# Substitutions in a minibinder against a Rhodococcus DUF3224 protein

The target is a DUF3224 domain-containing protein from Rhodococcus.

Target sequence: MSTRHAASTFDVSDFSPRDGSPSVATGVTPGDIEMVKNFSGDIEGRSVTRFVGGLTEDQSAGAYAAWESFEGSIDGVAGSFAFLHMQVLSDSTVEAMALHIVPSSGTGGLAGLAGAGGIRVDEDGTHRLWPDYLLPD

Starting binder sequence: SLEEKIERAEELLEILKNTKYYPFLKSLYDRAKSYYENGDYNAARFMAMVFRIFVMFIPKKAYEKQ

The two are predicted to dock like this:
């Protein structure tokens, strides 16, 4: 069984900011936002994103974390799954990035899906996302 | 302040207007401004934050054409 690479692009829409703040205050107050991502390429379908992000008051640095609930297909295999990703940000640098499939979240043909991957924005503005994944059987 | 963050977003949007980033960033800015004009200041603040985070993904090269 070998890792497969799925290349995709996505667009983002349907932003819905959420009320509320953490009961513990820090130097960075996070915002909670729901959004929709539509995927094309080796991944086809859509996800609903729960996004938590925050920036310093001067907006020079910050971070976000996102939980994605996806339905559609990977390389033609249909189902649903969850994955999470995060980035730590500065003005000109992504200081950290992670993307992971949530274990045991796969349904349908994606039952048992596992792996990790990445996310970026190309110089031409294209949003890219790629899992390096394993699928049983 | 929130007003300053929205003004900064407008400045950044202008700098990037001839790039492929513009349609996406414009949509975020318009939502932030709409929330602000309607008095939904928490939503405006969150949308302005999202705008700024996405701008942080933009390669420095995109700013050098000026």
């Amino acid at each position: 069984m070998s890792t497969r690479h799925a290349a995709s692009t996505f667009d983002v829409s349907d932003f819905s900011p959420r009320d509320g703040s953490p009961s513990v205050a820090t130097g960075v107050t996070p915002g909670d936002i729901e959004m929709v991502k539509n995927f094309s390429g080796d991944i086809e379908g859509r996800s609903v994103t729960r996004f938590v992000g925050g920036l310093t008051e001067d907006q020079s640095a910050g971070a976000y974390a996102a939980w994605e609930s996806f339905e559609g297909s990977i390389d033609g295999v249909a189902g649903s799954f969850a994955f999470l990703h995060m980035q730590v940000l500065s003005d000109s640098t992504v200081e950290a990035m992670a993307l992971h499939i949530v274990p045991s979240s796969g349904t349908g043909g994606l039952a048992g899906l596992a792996g990790a991957g990445g996310i970026r924005v190309d110089e031409d503005g294209t949003h890219r996302l790629w899992p390096d994944y394993l699928l049983p059987d | 302040s929130l007003e300053e963050k929205i003004e900064r977003a407008e400045e950044l949007l202008e700098i990037l207007k001839n790039t492929k980033y513009y349609p996406f960033l414009k949509s975020l800015y318009d939502r932030a401004k709409s929330y602000y004009e309607n008095g939904d200041y928490n939503a405006a603040r969150f949308m302005a934050m999202v705008f700024r985070i996405f701008v942080m993904f933009i390669p420095k090269k995109a700013y050098e054409k000026q």

All structures and binding effects described here are computed predictions, and none has been measured.

Trial 1. Note on Met49His: predicted binding goes down from that of the starting design. Met49, in the binder's third helix, lies against the target's Gly31, Gly53 and Leu55. Glycines leave a shallow surface that may suit flexible, nonpolar methionine better than a polar ring, but the variant cannot be placed reliably on the target, so its contacts are unknown.

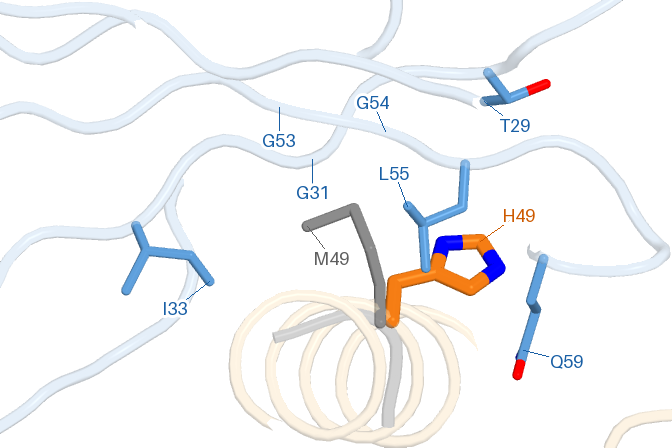
Met49His near target Gly31, Gly53 and Leu55, with the old side chain gray, the new one orange and target residues blue. Only one of the repeated predictions is pictured each time, with dashes for its possible hydrogen bonds; the description keeps to bonds found in a majority of the models.

Trial 2. If the binder is given Ala43Ile, it is expected to bind the target worse. Ala43, also in the third helix, touches Pro17 in a target loop. Isoleucine offers more nonpolar surface, but no dependable model of the complex emerges to show where the branched side chain goes.

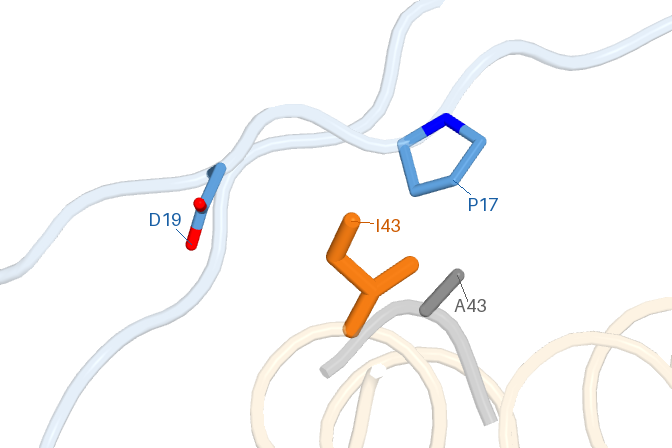
Ala43Ile beside target Pro17 and Asp19.

Trial 3. Predicted affinity after Met49Tyr stands below that of the starting design, still the best design so far. The bound arrangement is again uncertain. Two different rings have now fared worse than methionine, which suggests that the patch around target Gly31, Gly53 and Leu55 prefers a pliable chain.

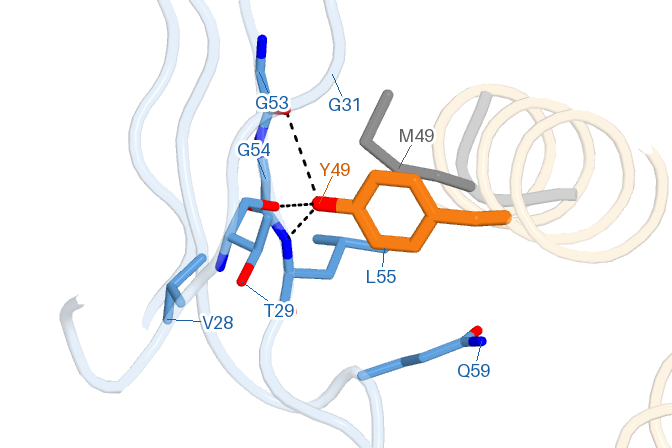
Met49Tyr with target Gly31, Gly53, Gly54 and Leu55.

Trial 4. Note on Lys5Tyr: computed binding goes down. Lys5 reaches from the binder's first helix to form a salt bridge with target Glu57 and rest against Gln59. Tyrosine cannot supply that positive charge, but with no trustworthy structure for the variant, the effects of charge and shape cannot be separated.

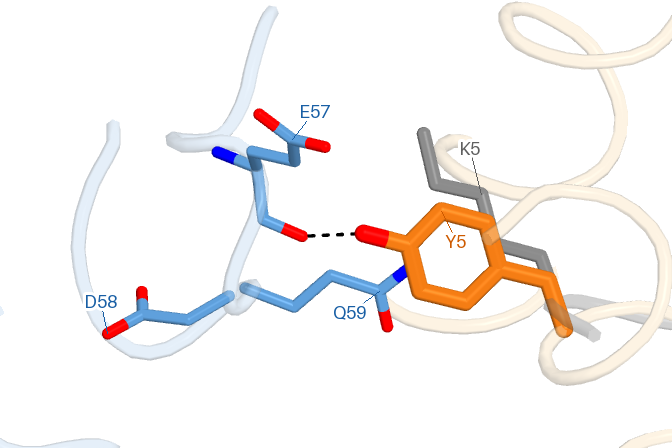
Lys5Tyr near target Glu57, Asp58 and Gln59.

Trial 5. Given Ala43Leu, the binder is predicted to bind worse. Leucine branches farther from the backbone than isoleucine and generally suits helices better, yet it too leaves the binder's placement unresolved. Extra aliphatic bulk beside target Pro17 appears unhelpful, and Ala43 stays.

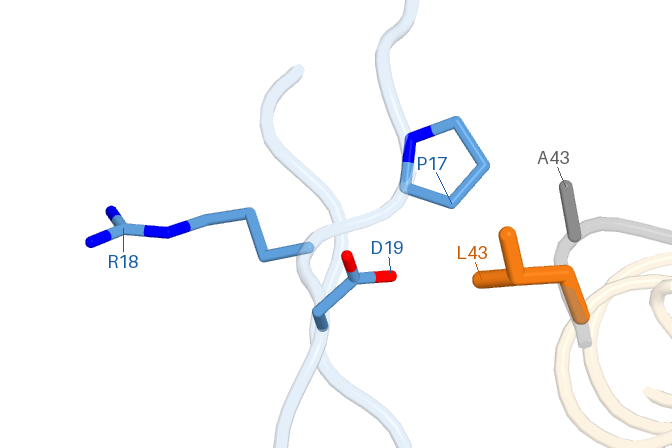
Ala43Leu beside target Pro17, Arg18 and Asp19.

Trial 6. Modelled affinity after Met56His stands about level with that of the best design so far. In the binder's third helix, Met56 contacts target Leu55, Ser60, Ala61 and Leu89. Histidine keeps Ser60 and Leu89 and adds a hydrogen bond to the backbone of target Gln59. The polar contact may offset the lost packing. The substitution is not carried forward.

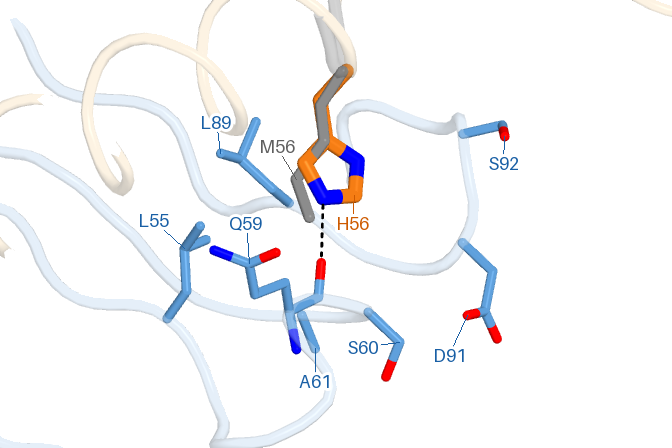
Met56His among target Leu55, Gln59, Ser60, Ala61 and Leu89.

Trial 7. Note on Ile53Gln with Phe57Met: predicted binding goes down. Both sit in the binder's third helix, where Ile53 meets target Phe51 and Leu55, and Phe57 meets target Tyr64, Gln87, Leu89, Val94 and Val121. A polar amide may be a poor match for this largely hydrophobic surface, but the variant's contacts are uncertain and neither substitution is tested alone.

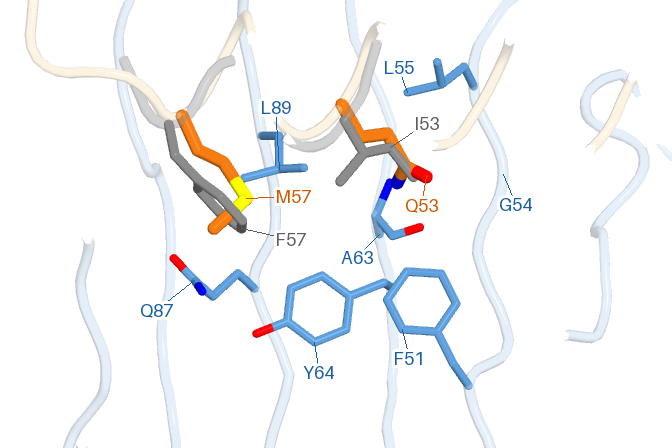
Ile53Gln and Phe57Met laid onto the earlier design's pose, near target Phe51, Leu55, Tyr64 and Leu89.

Trial 8. If the binder is given Ile53Leu and Phe57Ile, it is expected to bind about as well as before. Leu53 preserves the contacts with target Phe51 and Leu55, while the smaller Ile57 retains only target Leu89 and Val121. Alongside the previous trial, this suggests that hydrophobic character matters more here than an aromatic ring. The pair is not kept.

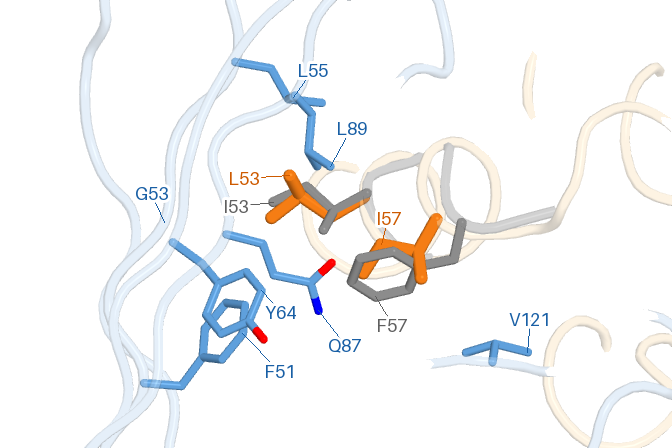
Ile53Leu and Phe57Ile with target Phe51, Leu55, Leu89 and Val121.

Trial 9. Computed affinity after Arg52Asn and Lys61Tyr stands below that of the best design so far. Arg52, in the binder's third helix, leans on target Leu55 and Gln59, and Lys61, in the following loop, forms a salt bridge with target Glu123. Removing two long, positive side chains could cost both packing and electrostatic attraction, although no reliable complex is available to confirm either.

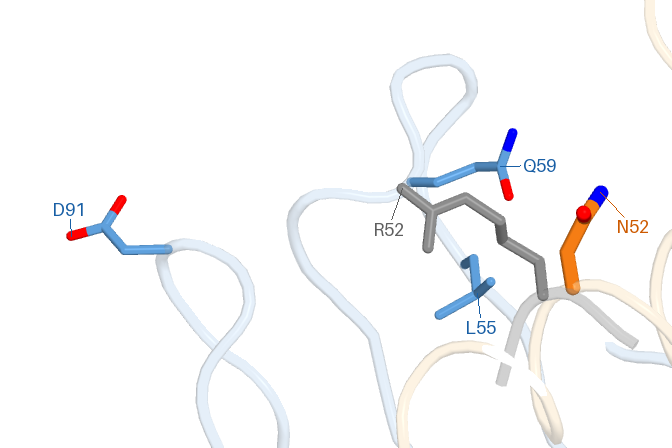
Arg52Asn near target Leu55, Gln59 and Asp91.

Trial 10. Note on Leu28Phe with Met47Arg: modelled binding goes down. The binder's Leu28, in the second helix, and Met47, in the third, both touch target Phe15, with Met47 also reaching Pro17. A larger ring or a new charge might disturb this nonpolar cluster, but the variant's position is too uncertain to tell.

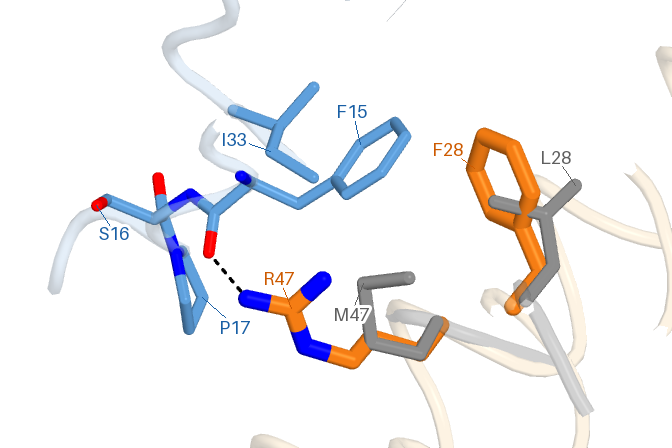
Leu28Phe and Met47Arg around target Phe15, Pro17 and Ile33.

Trial 11. With Lys5His, the binder is predicted to bind much as it did. Histidine gives up the salt bridge to target Glu57, but hydrogen-bonds to that residue's backbone and lies against both it and Gln59. The salt bridge therefore seems replaceable, so lost charge alone may not explain the tyrosine result. The starting design remains the best design so far.

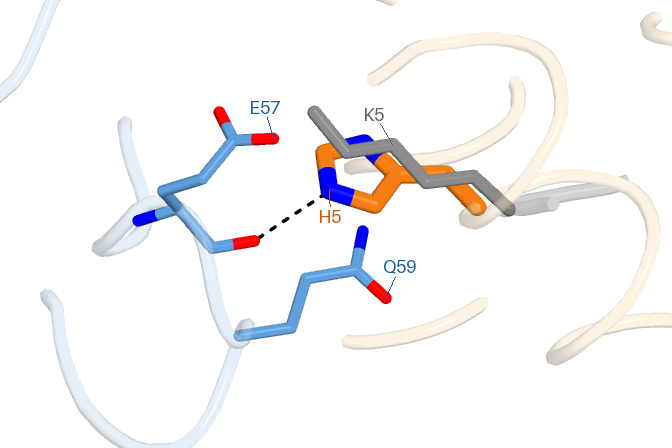
Lys5His beside target Glu57 and Gln59.

Trial 12. Predicted affinity after Tyr21Ser and Ala43Tyr stands far above that of the best design so far. Tyr21, in the binder's second helix, hydrogen-bonds to the backbone of target Asp122 and Glu123, whereas the compact serine bonds to the target's Gly125 backbone and to His127. Binder Tyr43 maintains the contact with target Pro17 and adds a hydrogen bond to Asp19, which isoleucine and leucine side chains cannot make. Either substitution or both could drive the gain, and both are carried forward.

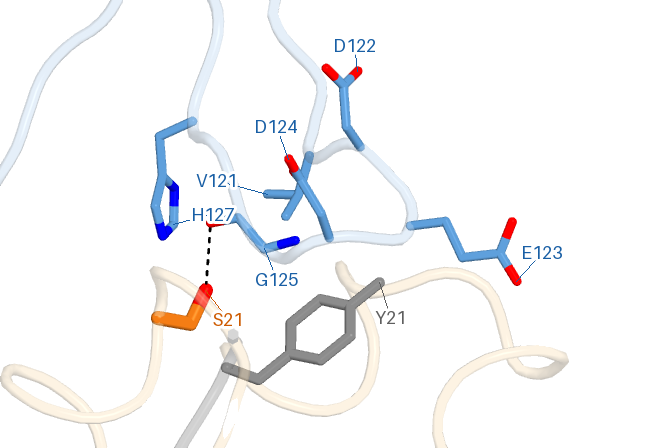
Tyr21Ser with target Asp122, Glu123, Gly125 and His127.

Trial 13. Note on Arg52Ala with Ile58Glu: predicted binding falls far below that of the new best design so far. Binder Ala52 still touches target Gln59 but no longer reaches Leu55. Binder position 58, in the loop after the third helix, only grazes the target with either side chain, while nearby Lys60 loses its contacts with target Asp91 and Ser92. Lost packing and a negative charge near an acidic target loop are both plausible causes.

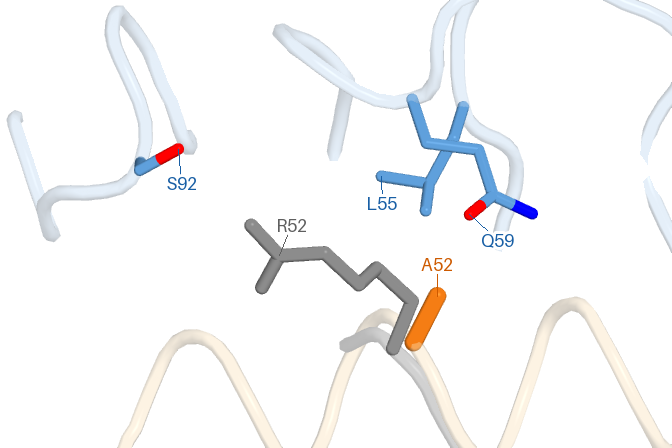
Arg52Ala near target Leu55, Gln59 and Ser92.

Trial 14. If the binder is given Leu28Gly, it is expected to bind far worse. Leucine rests on target Phe15, which glycine scarcely reaches. Binder Met47 also loses target Ile33, and binder Phe54 loses target Phe51 and His127. These wider losses suggest that Leu28 supports neighbouring side chains, and glycine may also destabilize the helix.

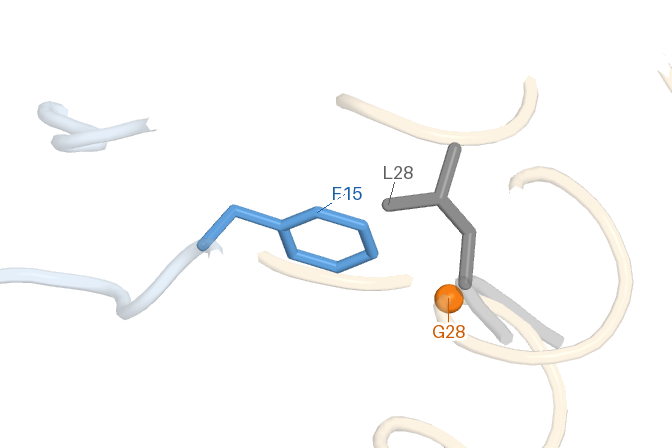
Leu28Gly beside target Phe15.

Trial 15. Modelled affinity after Leu28Trp and Tyr35Val stands far below that of the best design so far. Tryptophan reaches target Ile33 as well as Phe15, but binder Met47 loses its own contact with that phenylalanine. Farther along the second helix, valine gives up tyrosine's contact with target Pro17, and the hydrogen bond from binder Ser21 to target His127 also disappears. Crowding by tryptophan, the shorter reach of valine, or both may be responsible.

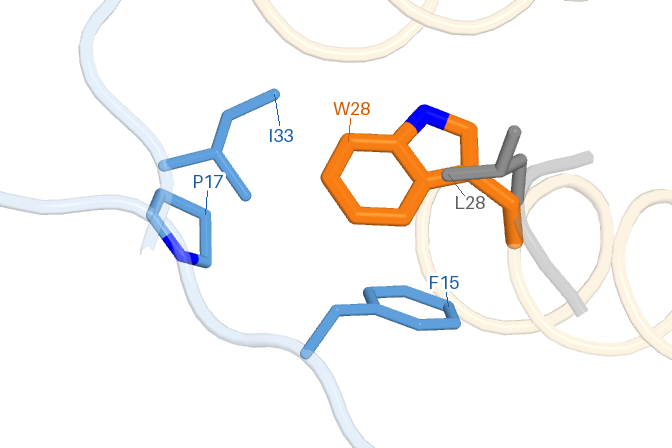
Leu28Trp with target Phe15, Pro17 and Ile33.

Trial 16. Note on Arg31Lys: computed binding goes down. At this position in the binder's second helix, both side chains are positive and both lie against target Phe15, so the local contacts do not explain the result. The distant binder Lys60 loses contacts with target Asp91 and Thr93, though the connection is unclear.

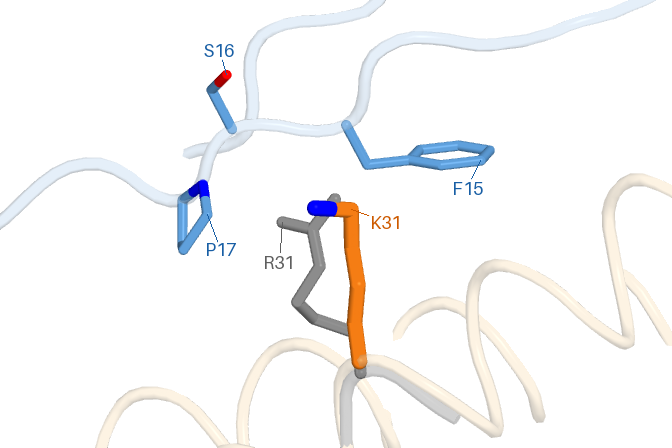
Arg31Lys near target Phe15, Ser16 and Pro17.

Trial 17. Given Phe24Ser, the binder is predicted to bind better. Phe24, in the second helix, covers target Val12 and Phe15. Serine still touches Phe15 and forms a hydrogen bond to the Val12 backbone. Binder Phe54 now meets both of those residues while leaving target Phe51, so the small side chain seems to add a polar bond and let a neighbour take over the packing. Ser24 is carried forward.

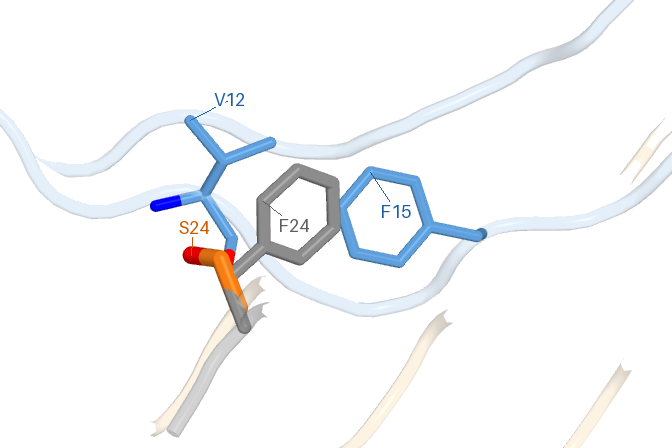
Phe24Ser beside target Val12 and Phe15.

Trial 18. Predicted affinity after Leu28Asp and Arg31Ile stands below that of the best design so far. Both new side chains touch target Phe15, but isoleucine cannot make the hydrogen bond that binder Arg31 donates to that residue's backbone in the current design. Aspartate also puts a negative charge against a nonpolar ring. Either change could account for the decline.

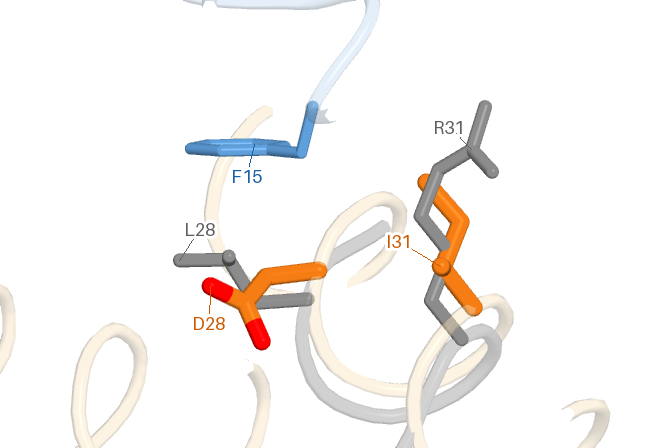
Leu28Asp and Arg31Ile around target Phe15.

Trial 19. Note on Phe46Ile: modelled binding goes up. Phe46, in the binder's third helix, contacts target Pro17, Gly31 and Ile33, and isoleucine keeps the first two. Binder Arg45 gains hydrogen bonds to the backbone of target Thr29 and Pro30, and binder Met49 regains target Gly31, although some packing on target Phe15 and Leu55 is lost. The smaller side chain may let this part of the helix settle closer. Ile46 is kept.

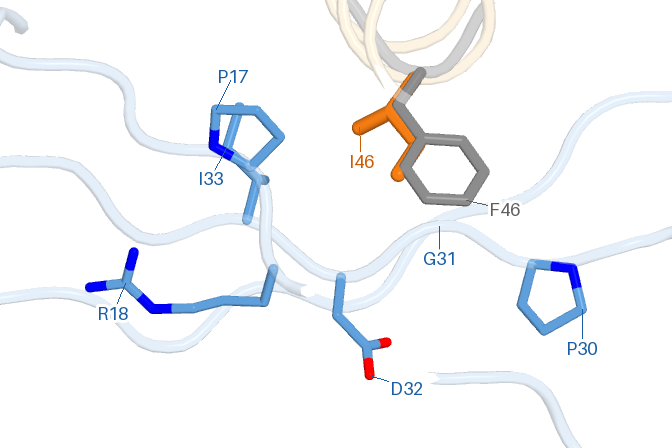
Phe46Ile with target Pro17, Pro30, Gly31 and Ile33.

The best design overall combines Tyr21Ser, Phe24Ser, Ala43Tyr and Phe46Ile. It is predicted to bind far better than the starting design, and its interface is modelled with confidence.

Final binder sequence: SLEEKIERAEELLEILKNTKSYPSLKSLYDRAKSYYENGDYNYARIMAMVFRIFVMFIPKKAYEKQ

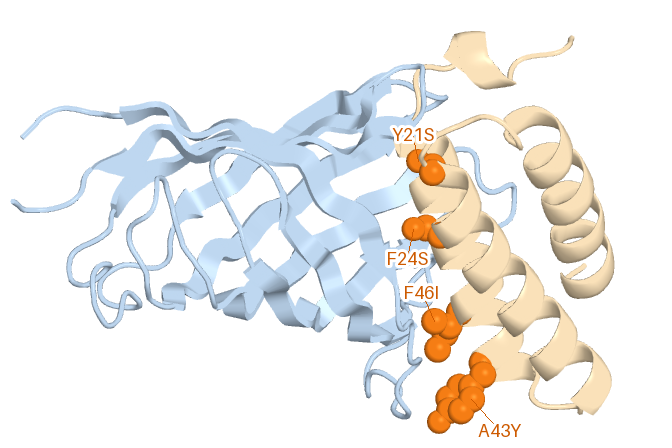
The final complex, with the target pale blue, the binder pale orange and the side chains that differ from the start as orange spheres.

Against this target, the predictions favor a hydrophobic third helix lying across the target's strands. That means isoleucine over phenylalanine at binder position 46, flexible methionine at 49, and nonpolar side chains at 53, 54 and 57. Around target Phe15 and Pro17, they favor keeping the binder's Leu28 and Arg31, and probably Tyr35 and Met47, which are changed only in pairs.

They also favor well-placed hydrogen bonds. Small serines at binder positions 21 and 24 reach the target's backbone, and tyrosine at 43 spans target Pro17 and Asp19, although the evidence for 21 and 43 is shared. Binder positions 5 and 56 tolerate histidine without a clear gain.

The predictions argue against histidine or tyrosine at binder position 49, leucine or isoleucine at 43, tyrosine at 5, lysine at 31 and especially glycine at 28. With less certainty, the paired substitutions also discourage shortening the binder's Arg52, removing the charge of its Lys61, or putting polar or charged side chains at its positions 28, 47, 53 and 58.